The target is a YdhG-like domain-containing protein, possibly a single domain of it. Its site combines β-strands with neighbouring loops, and the binder is a nanobody.

Target: MVDKTTDRQAEPRLLSGGNPQIAKGEGDGPVQAYIAAMPGWKSEVGRRLDGLIMRTVPDAHKAVKWNSPLYGMKGDGWFLGIHCFNKYIKVAFFRGAGLKPVPSGESKTAETRYFHIHEEDEIDEAQFTEWVKQASLLPGEKM

Starting nanobody: QVQLQESGGGLVQPGGSLRLSCAASGTISSRKIMGWYRQAPGKERELVASINIFFPDQYAESVEGRFTISRDNVKNTLYLQMNSLKPEDTAMYYCRDYKSDSWGQGTQVTVSS

The predicted pose of the binder on its target:
Amino acid sequence: MVDKTTDRQAEPRLLSGGNPQIAKGEGDGPVQAYIAAMPGWKSEVGRRLDGLIMRTVPDAHKAVKWNSPLYGMKGDGWFLGIHCFNKYIKVAFFRGAGLKPVPSGESKTAETRYFHIHEEDEIDEAQFTEWVKQASLLPGEKM
Amino acid sequence: QVQLQESGGGLVQPGGSLRLSCAASGTISSRKIMGWYRQAPGKERELVASINIFFPDQYAESVEGRFTISRDNVKNTLYLQMNSLKPEDTAMYYCRDYKSDSWGQGTQVTVSS
Repeated sequence: MVDKTTDRQAEPRLLSGGNPQIAKGEGDGPVQAYIAAMPGWKSEVGRRLDGLIMRTVPDAHKAVKWNSPLYGMKGDGWFLGIHCFNKYIKVAFFRGAGLKPVPSGESKTAETRYFHIHEEDEIDEAQFTEWVKQASLLPGEKM
Repeated sequence: QVQLQESGGGLVQPGGSLRLSCAASGTISSRKIMGWYRQAPGKERELVASINIFFPDQYAESVEGRFTISRDNVKNTLYLQMNSLKPEDTAMYYCRDYKSDSWGQGTQVTVSS
């Protein structure tokens, strides 16, 4: 369904898999717009992930690109991305193969690994935080 | 610098199919993320489909189930298979390489009885 351009706190369109379509933009604003647009239970999880990332790496630079929130170190590329699917949220660690322990989600690339979050999952925040810390110290993905 | 050339557009009746191609040339630093966009007269250019090595292919809701994006990395060519075409699919279709922020010149698709 193509959404109209009428705006009253307009909700962004959703792409396949329920992924919010958010215009490319730097900084917190576009990321918060994406999080607010995440369907159902995913929005609260998105807020929680954003909070954990920023508390762990306060100097992280964030943006929305390719309809996905990205977190990285200025001048050093991206270490983490978020993308919505119908039944889960995919967290990409672009250098995930270098993390200890290695996140279990395989990808098409040698280095990227995924952490999937389903509605019923309990998020191991300590593990997630440790991955974020490690990832922020590796050379990021320069997309 | 990436140069992009679309082809495969044309006039087709509702319910028909077309396959668009986008040949990339020049020096490309990354083929990691590419997409198809479209622009109907008087409207803004909108995302139709994107392909990304990090995340799954994404589609506009209006084309999901009817269109399929794909690519041949050896030939450096991006494709858009369009099935069950509707009059509202009428637009100029553009190929995009995200890293270089390059666009092709476009190929016209017209769905009319």

Numbering is sequential along each chain, not by an antibody scheme. All structures and outcomes here are computed, with no experiment behind them. Each step swaps binder residues in the best design so far and is compared with it.

Would p.Asn52Tyr with p.Tyr59Leu, both in CDR2, bind less well than the starting design?

Prediction: No, about as well. Tyr52 rests against target Trp66, which Asn52 only grazes. Leu59 keeps the backbone hydrogen bonds to target Ser16 but loses the tyrosine's packing there. Gain and loss may cancel, and neither swap is kept.

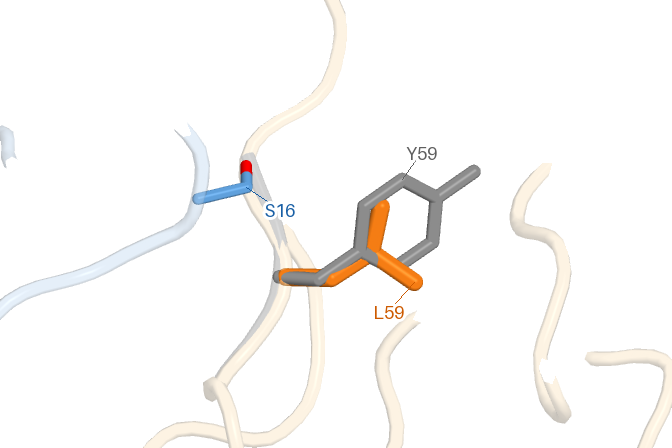
The p.Tyr59Leu swap beside target Ser16, with the old side chain gray, the new one orange and the target blue. In every panel, a dashed line is a polar contact in that particular model; the description keeps to bonds found in a majority of the models.

How would you characterise the impact of p.Phe54Gly, in CDR2, on the bound state?

Prediction: It is greatly destabilised. Phe54 lies against target Phe94, Glu141 and Met143, and its backbone hydrogen-bonds to target Tyr114. With glycine, no reliable pose emerges, probably because removing the ring empties this patch and loosens the loop.

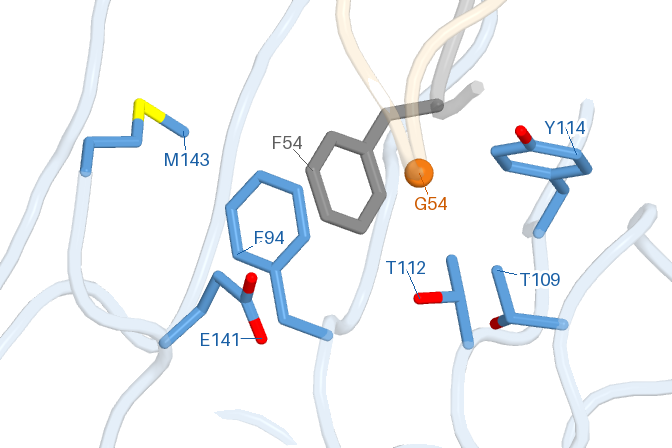
The p.Phe54Gly swap with target Phe94, Tyr114, Glu141 and Met143.

Were the binder to carry p.Phe55His in CDR2, how would it fare?

Prediction: Likely worse. Phe55 covers target Ser68, Gly81, His83, Lys90 and Ala92 on the strands. The histidine variant cannot be placed with confidence, suggesting that a smaller, polar ring suits this surface poorly.

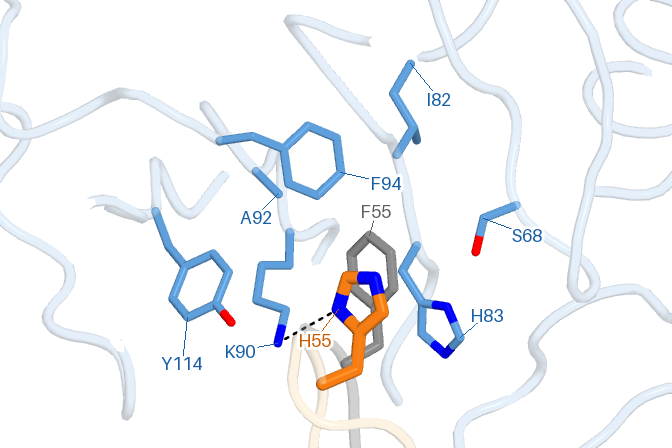
The p.Phe55His swap with target Ser68, His83, Lys90 and Ala92.

How does p.Lys99Gln, in CDR3, fare?

Prediction: It fares far better. Lys99 leans on target Met143, whereas neutral Gln99 hydrogen-bonds to target Glu141. The pose shifts: binder Ile33 reaches Met143 and the Phe54 backbone bonds to target Lys90, while contacts with target Arg13 and Leu15 disappear. The benefit may come from this repositioning as much as from the new bond. This becomes the best design so far.

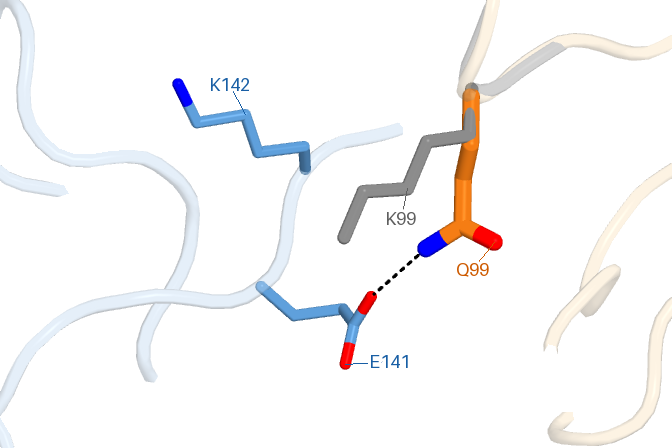
The p.Lys99Gln swap near target Glu141 and Lys142, with the old binder laid onto the new pose.

What would you expect p.Ser50Asp with p.Phe54Asp, both in CDR2, to do to binding strength?

Prediction: Probably weaken it greatly. Ser50 only brushes target Trp66, while Phe54 sits among target Phe94, Thr112, Glu141 and Met143. The variant has no dependable pose. A carboxylate beside Glu141 and nonpolar side chains is a plausible cause, though Asp50 may contribute.

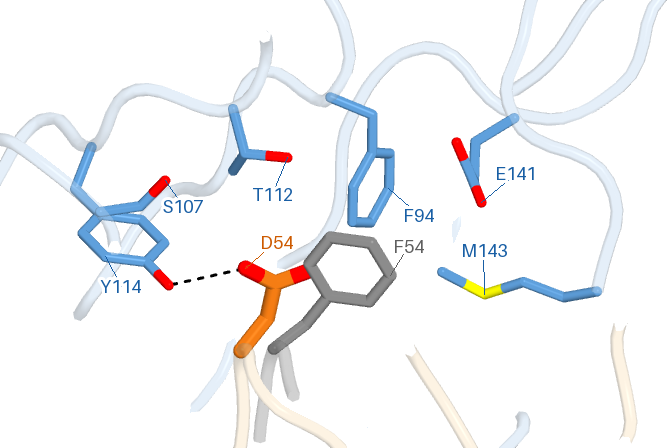
The p.Phe54Asp swap with target Phe94, Thr112, Glu141 and Met143.

Does p.Phe54Leu with p.Phe55Tyr show enhanced affinity?

Prediction: No, much diminished. Leu54 still meets target Phe94, Glu141 and Met143, but Tyr55 loses the phenylalanine's contacts with target Gly81 and Lys90. The pose moves, and binder Gln58 stops lying against target Trp66 and Asn67. The added hydroxyl may fit badly, but this step cannot separate the swaps.

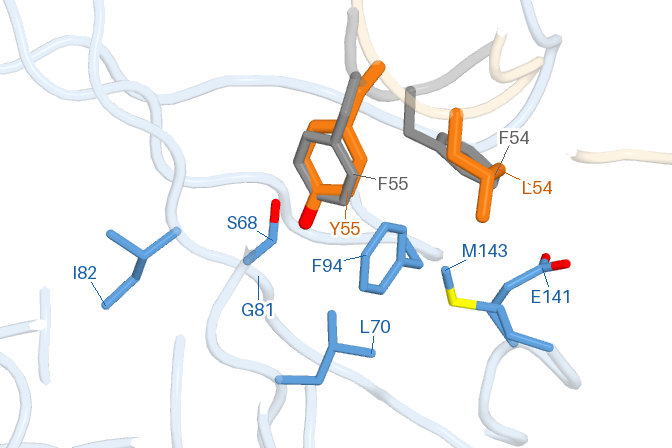
The p.Phe55Tyr and p.Phe54Leu swaps with target Ser68, Gly81, Phe94 and Met143.

Would p.Phe54Leu with p.Pro56Val, both in CDR2, bind less well than the best design so far?

Prediction: No, about as well. In a shifted pose, Leu54 again fills the patch at target Phe94, and Val56 touches target His83 and Phe85 as proline does. Leucine therefore seems tolerable, which casts suspicion on Tyr55 in the previous step, unless valine compensates here. Neither swap is kept.

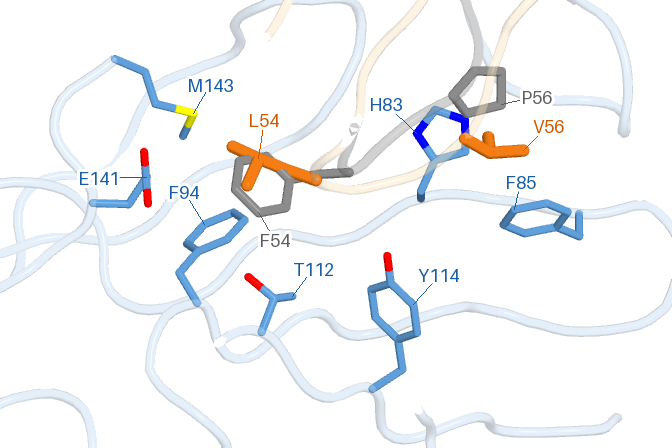
The p.Phe54Leu and p.Pro56Val swaps with target His83, Phe85, Phe94 and Met143.

How would you characterise the impact of p.Gln58Asp, in CDR2, on the bound state?

Prediction: It is greatly destabilised. Gln58 touches and hydrogen-bonds to target Trp66 and Asn67. The shorter Asp58 instead meets target Leu15 and bonds to target His83. As the pose shifts, binder Ile33 leaves target Met143 and Phe54 loses its bond to target Lys90. The new contacts apparently fail to repay these losses.

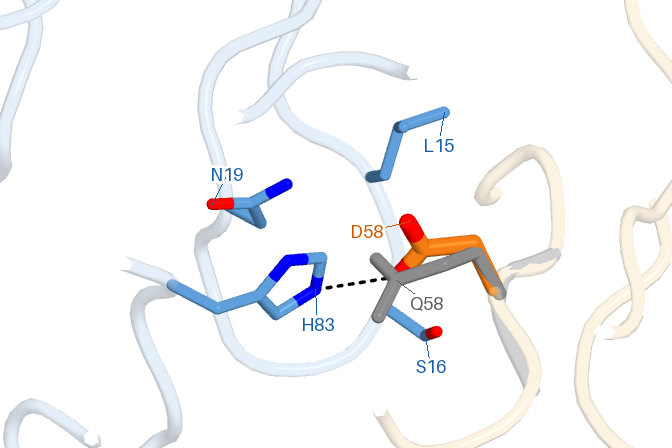
The p.Gln58Asp swap near target Leu15 and His83, with the old binder laid onto the new pose.

Were the binder to carry p.Gln58Asp together with p.Tyr98Leu in CDR3, how would it fare?

Prediction: Likely far better. Asp58 makes the same exchange of partners, and Leu98 replaces tyrosine against target Trp66. In the shifted pose, binder Lys32 bonds to the backbone of target Lys142, and framework Glu46 and Leu47 regain target Arg13 and Leu15. Only Leu98 distinguishes this design from the previous step, so it makes the difference alongside Asp58, perhaps because a smaller side chain lets the binder settle. Its effect alone is untested. Both swaps join Gln99 in the best design so far.

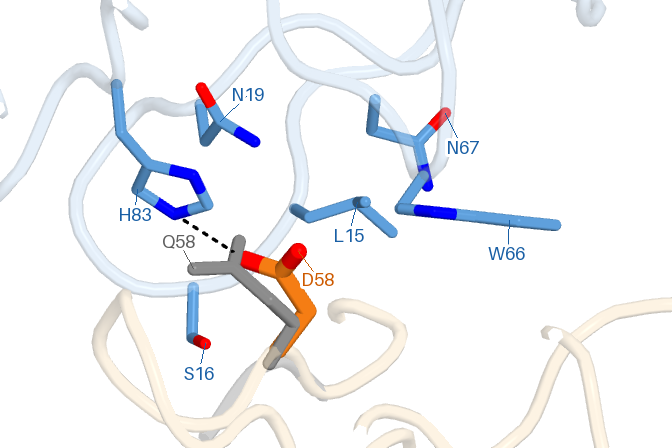
The p.Gln58Asp swap near target Leu15, Trp66 and His83, with the old binder laid onto the new pose.

Briefly, how does p.Phe54Tyr fare?

Prediction: It fares far worse. Tyr54 keeps the phenylalanine's contacts and adds a hydrogen bond to target Glu141. However, binder Phe55 loses target Phe94, Pro56 loses target His83, and Asp57 loses its bond to target Ser16. Accommodating the hydroxyl may disturb the rest of CDR2.

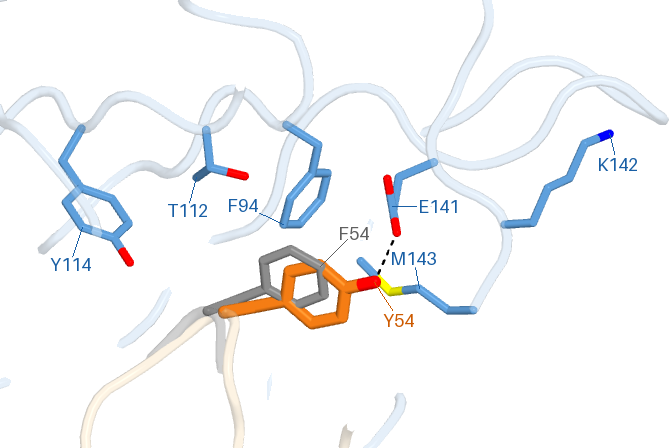
The p.Phe54Tyr swap with target Phe94, Tyr114, Glu141 and Met143.

What would you expect p.Tyr59Asn to do to binding strength?

Prediction: Probably weaken it greatly. Asn59 retains the backbone pairing with target Ser16 but loses the ring's packing and further hydrogen bonding there. Binder Lys32, Phe55 and Pro56 also shed contacts. Since leucine was tolerated earlier, albeit alongside Tyr52, nonpolar bulk may help hold this segment in place.

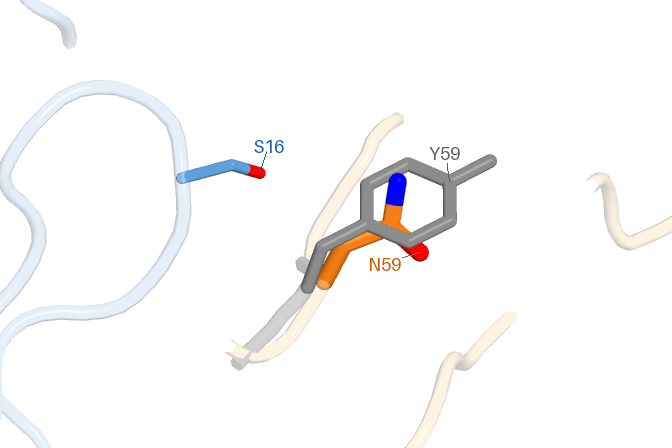
The p.Tyr59Asn swap beside target Ser16.

Does p.Lys32Tyr, in CDR1, with p.Phe54Trp show enhanced affinity?

Prediction: No, much diminished. Lys32 forms a salt bridge with target Glu141 and bonds to the target Lys142 backbone, while Tyr32 finds no lasting partner. Trp54 preserves the phenylalanine's contacts. The missing charge is a likely cause, although the larger ring may also cost something.

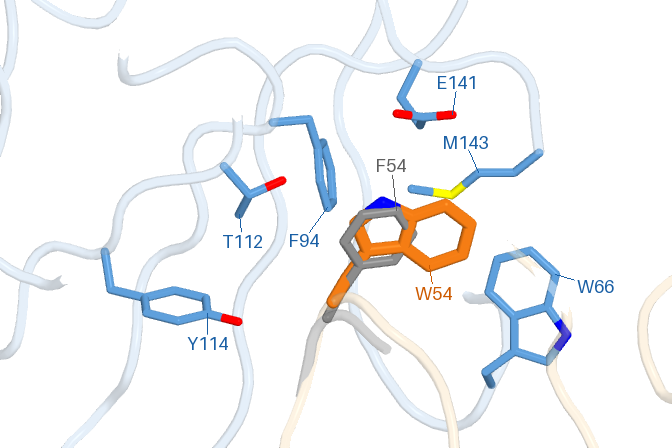
The p.Phe54Trp swap with target Phe94, Tyr114, Glu141 and Met143.

Would p.Tyr59Glu bind less well than the best design so far?

Prediction: Yes, far less well. Glu59 gives up the tyrosine's bonds and packing with target Ser16 and merely skims target Asn86 and Lys87. Binder Pro56 also leaves target His83 and Phe85. A charged side chain seems unable to keep this segment seated.

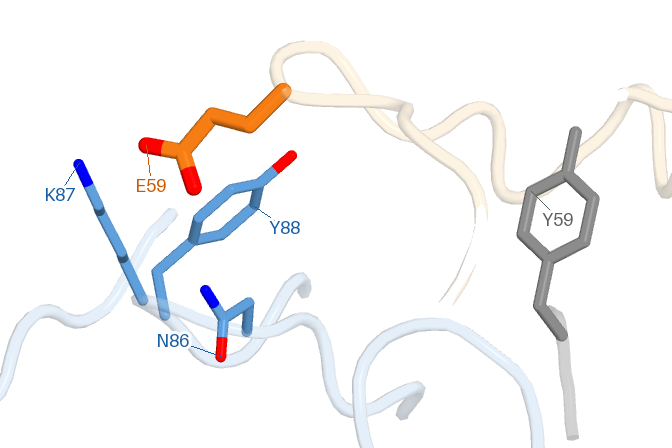
The p.Tyr59Glu swap near target Asn86, Lys87 and Tyr88, with the old binder laid onto the new pose.

How would you characterise the impact of p.Phe54His with p.Asp57Asn, both in CDR2, on the bound state?

Prediction: It is greatly destabilised. His54 keeps the old contacts and adds hydrogen bonds to target Thr112 and Glu141, but Asn57 loses the backbone bond to target Ser16. Binder Phe55 slips from target Ser68 and Phe94. Either swap could be responsible, though the extra polar bonds again bring no net gain.

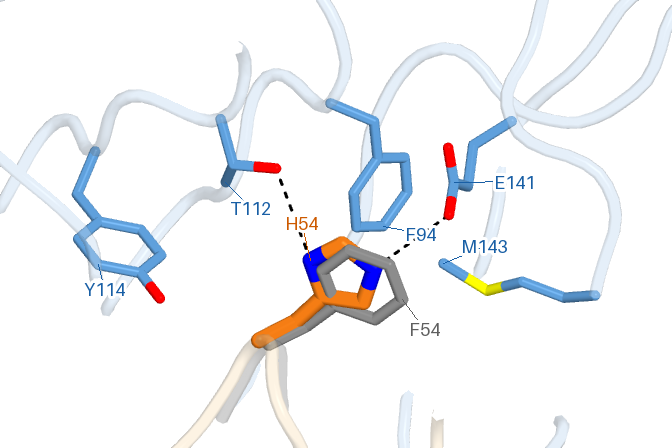
The p.Phe54His swap with target Phe94, Thr112, Glu141 and Met143.

Were the binder to carry p.Phe55Gln with p.Leu98Glu, how would it fare?

Prediction: Likely far worse. Phe55 spreads over the target's strands and Leu98 lies against target Trp66. With both replaced, no trustworthy pose is found. Each swap puts a polar group where a nonpolar one fits, so both may contribute.

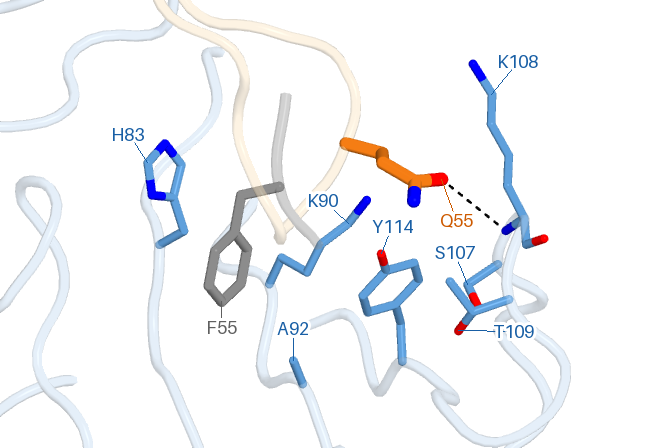
The p.Phe55Gln swap with target His83, Lys90, Ala92 and Tyr114.

Briefly, how does p.Lys32Gln fare?

Prediction: It fares far worse. Neutral Gln32 keeps neither the salt bridge to target Glu141 nor the bond to target Lys142, and nearby CDR2 contacts also fall away. This lone swap supports the inference that the lysine's charge and reach matter.

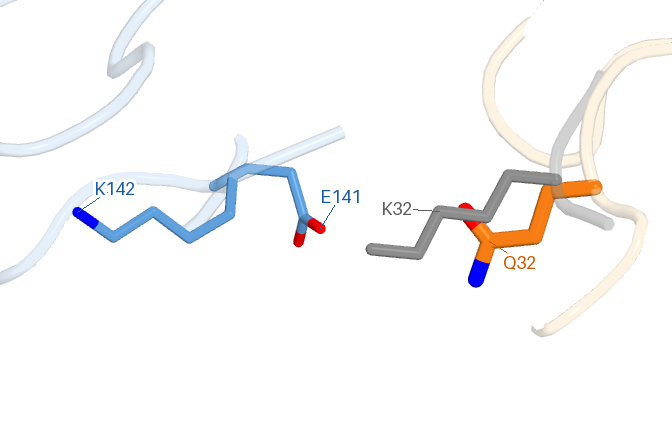
The p.Lys32Gln swap near target Glu141 and Lys142.

The best design overall carries p.Gln58Asp, p.Tyr98Leu and p.Lys99Gln. It has a confidently modelled interface and is predicted to bind far better than the start.

Final nanobody: QVQLQESGGGLVQPGGSLRLSCAASGTISSRKIMGWYRQAPGKERELVASINIFFPDDYAESVEGRFTISRDNVKNTLYLQMNSLKPEDTAMYYCRDLQSDSWGQGTQVTVSS

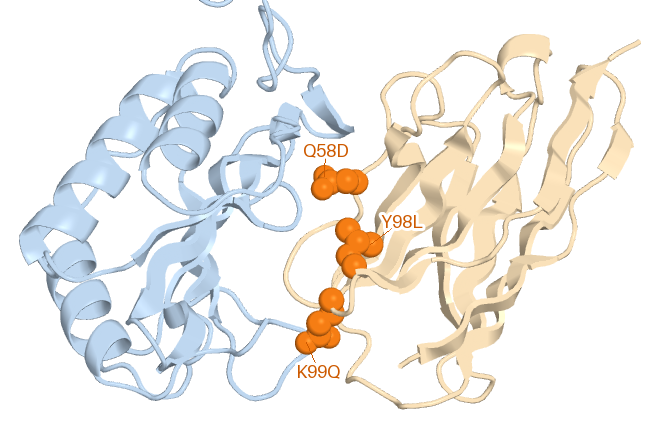
The final complex, with the target pale blue, the binder pale orange and side chains that differ from the start as orange spheres.

Against this target, the predictions favor a nonpolar CDR2 core. Binder Phe54 fills the patch at target Phe94 and Met143, with leucine tolerated alongside Val56, while Phe55 covers the strands around target Gly81, His83 and Ala92. Binder Pro56 rests on target His83 and Phe85, and Tyr59 supplies bulk and backbone bonds at target Ser16.

Around that core, they favor a positive Lys32 facing target Glu141, and Asp58 at target His83 when paired with nonpolar Leu98 on target Trp66. Framework Glu46 and Leu47 add contacts with target Arg13 and Leu15. Glutamine is preferred to lysine at binder position 99, although it is not among the final contacts.

The predictions argue against glycine at binder position 54, polar or charged replacements at 54, 55 and 59, removing the charge at 32, and introducing Asp58 alone. An added hydrogen bond does not appear to pay when the surrounding packing suffers.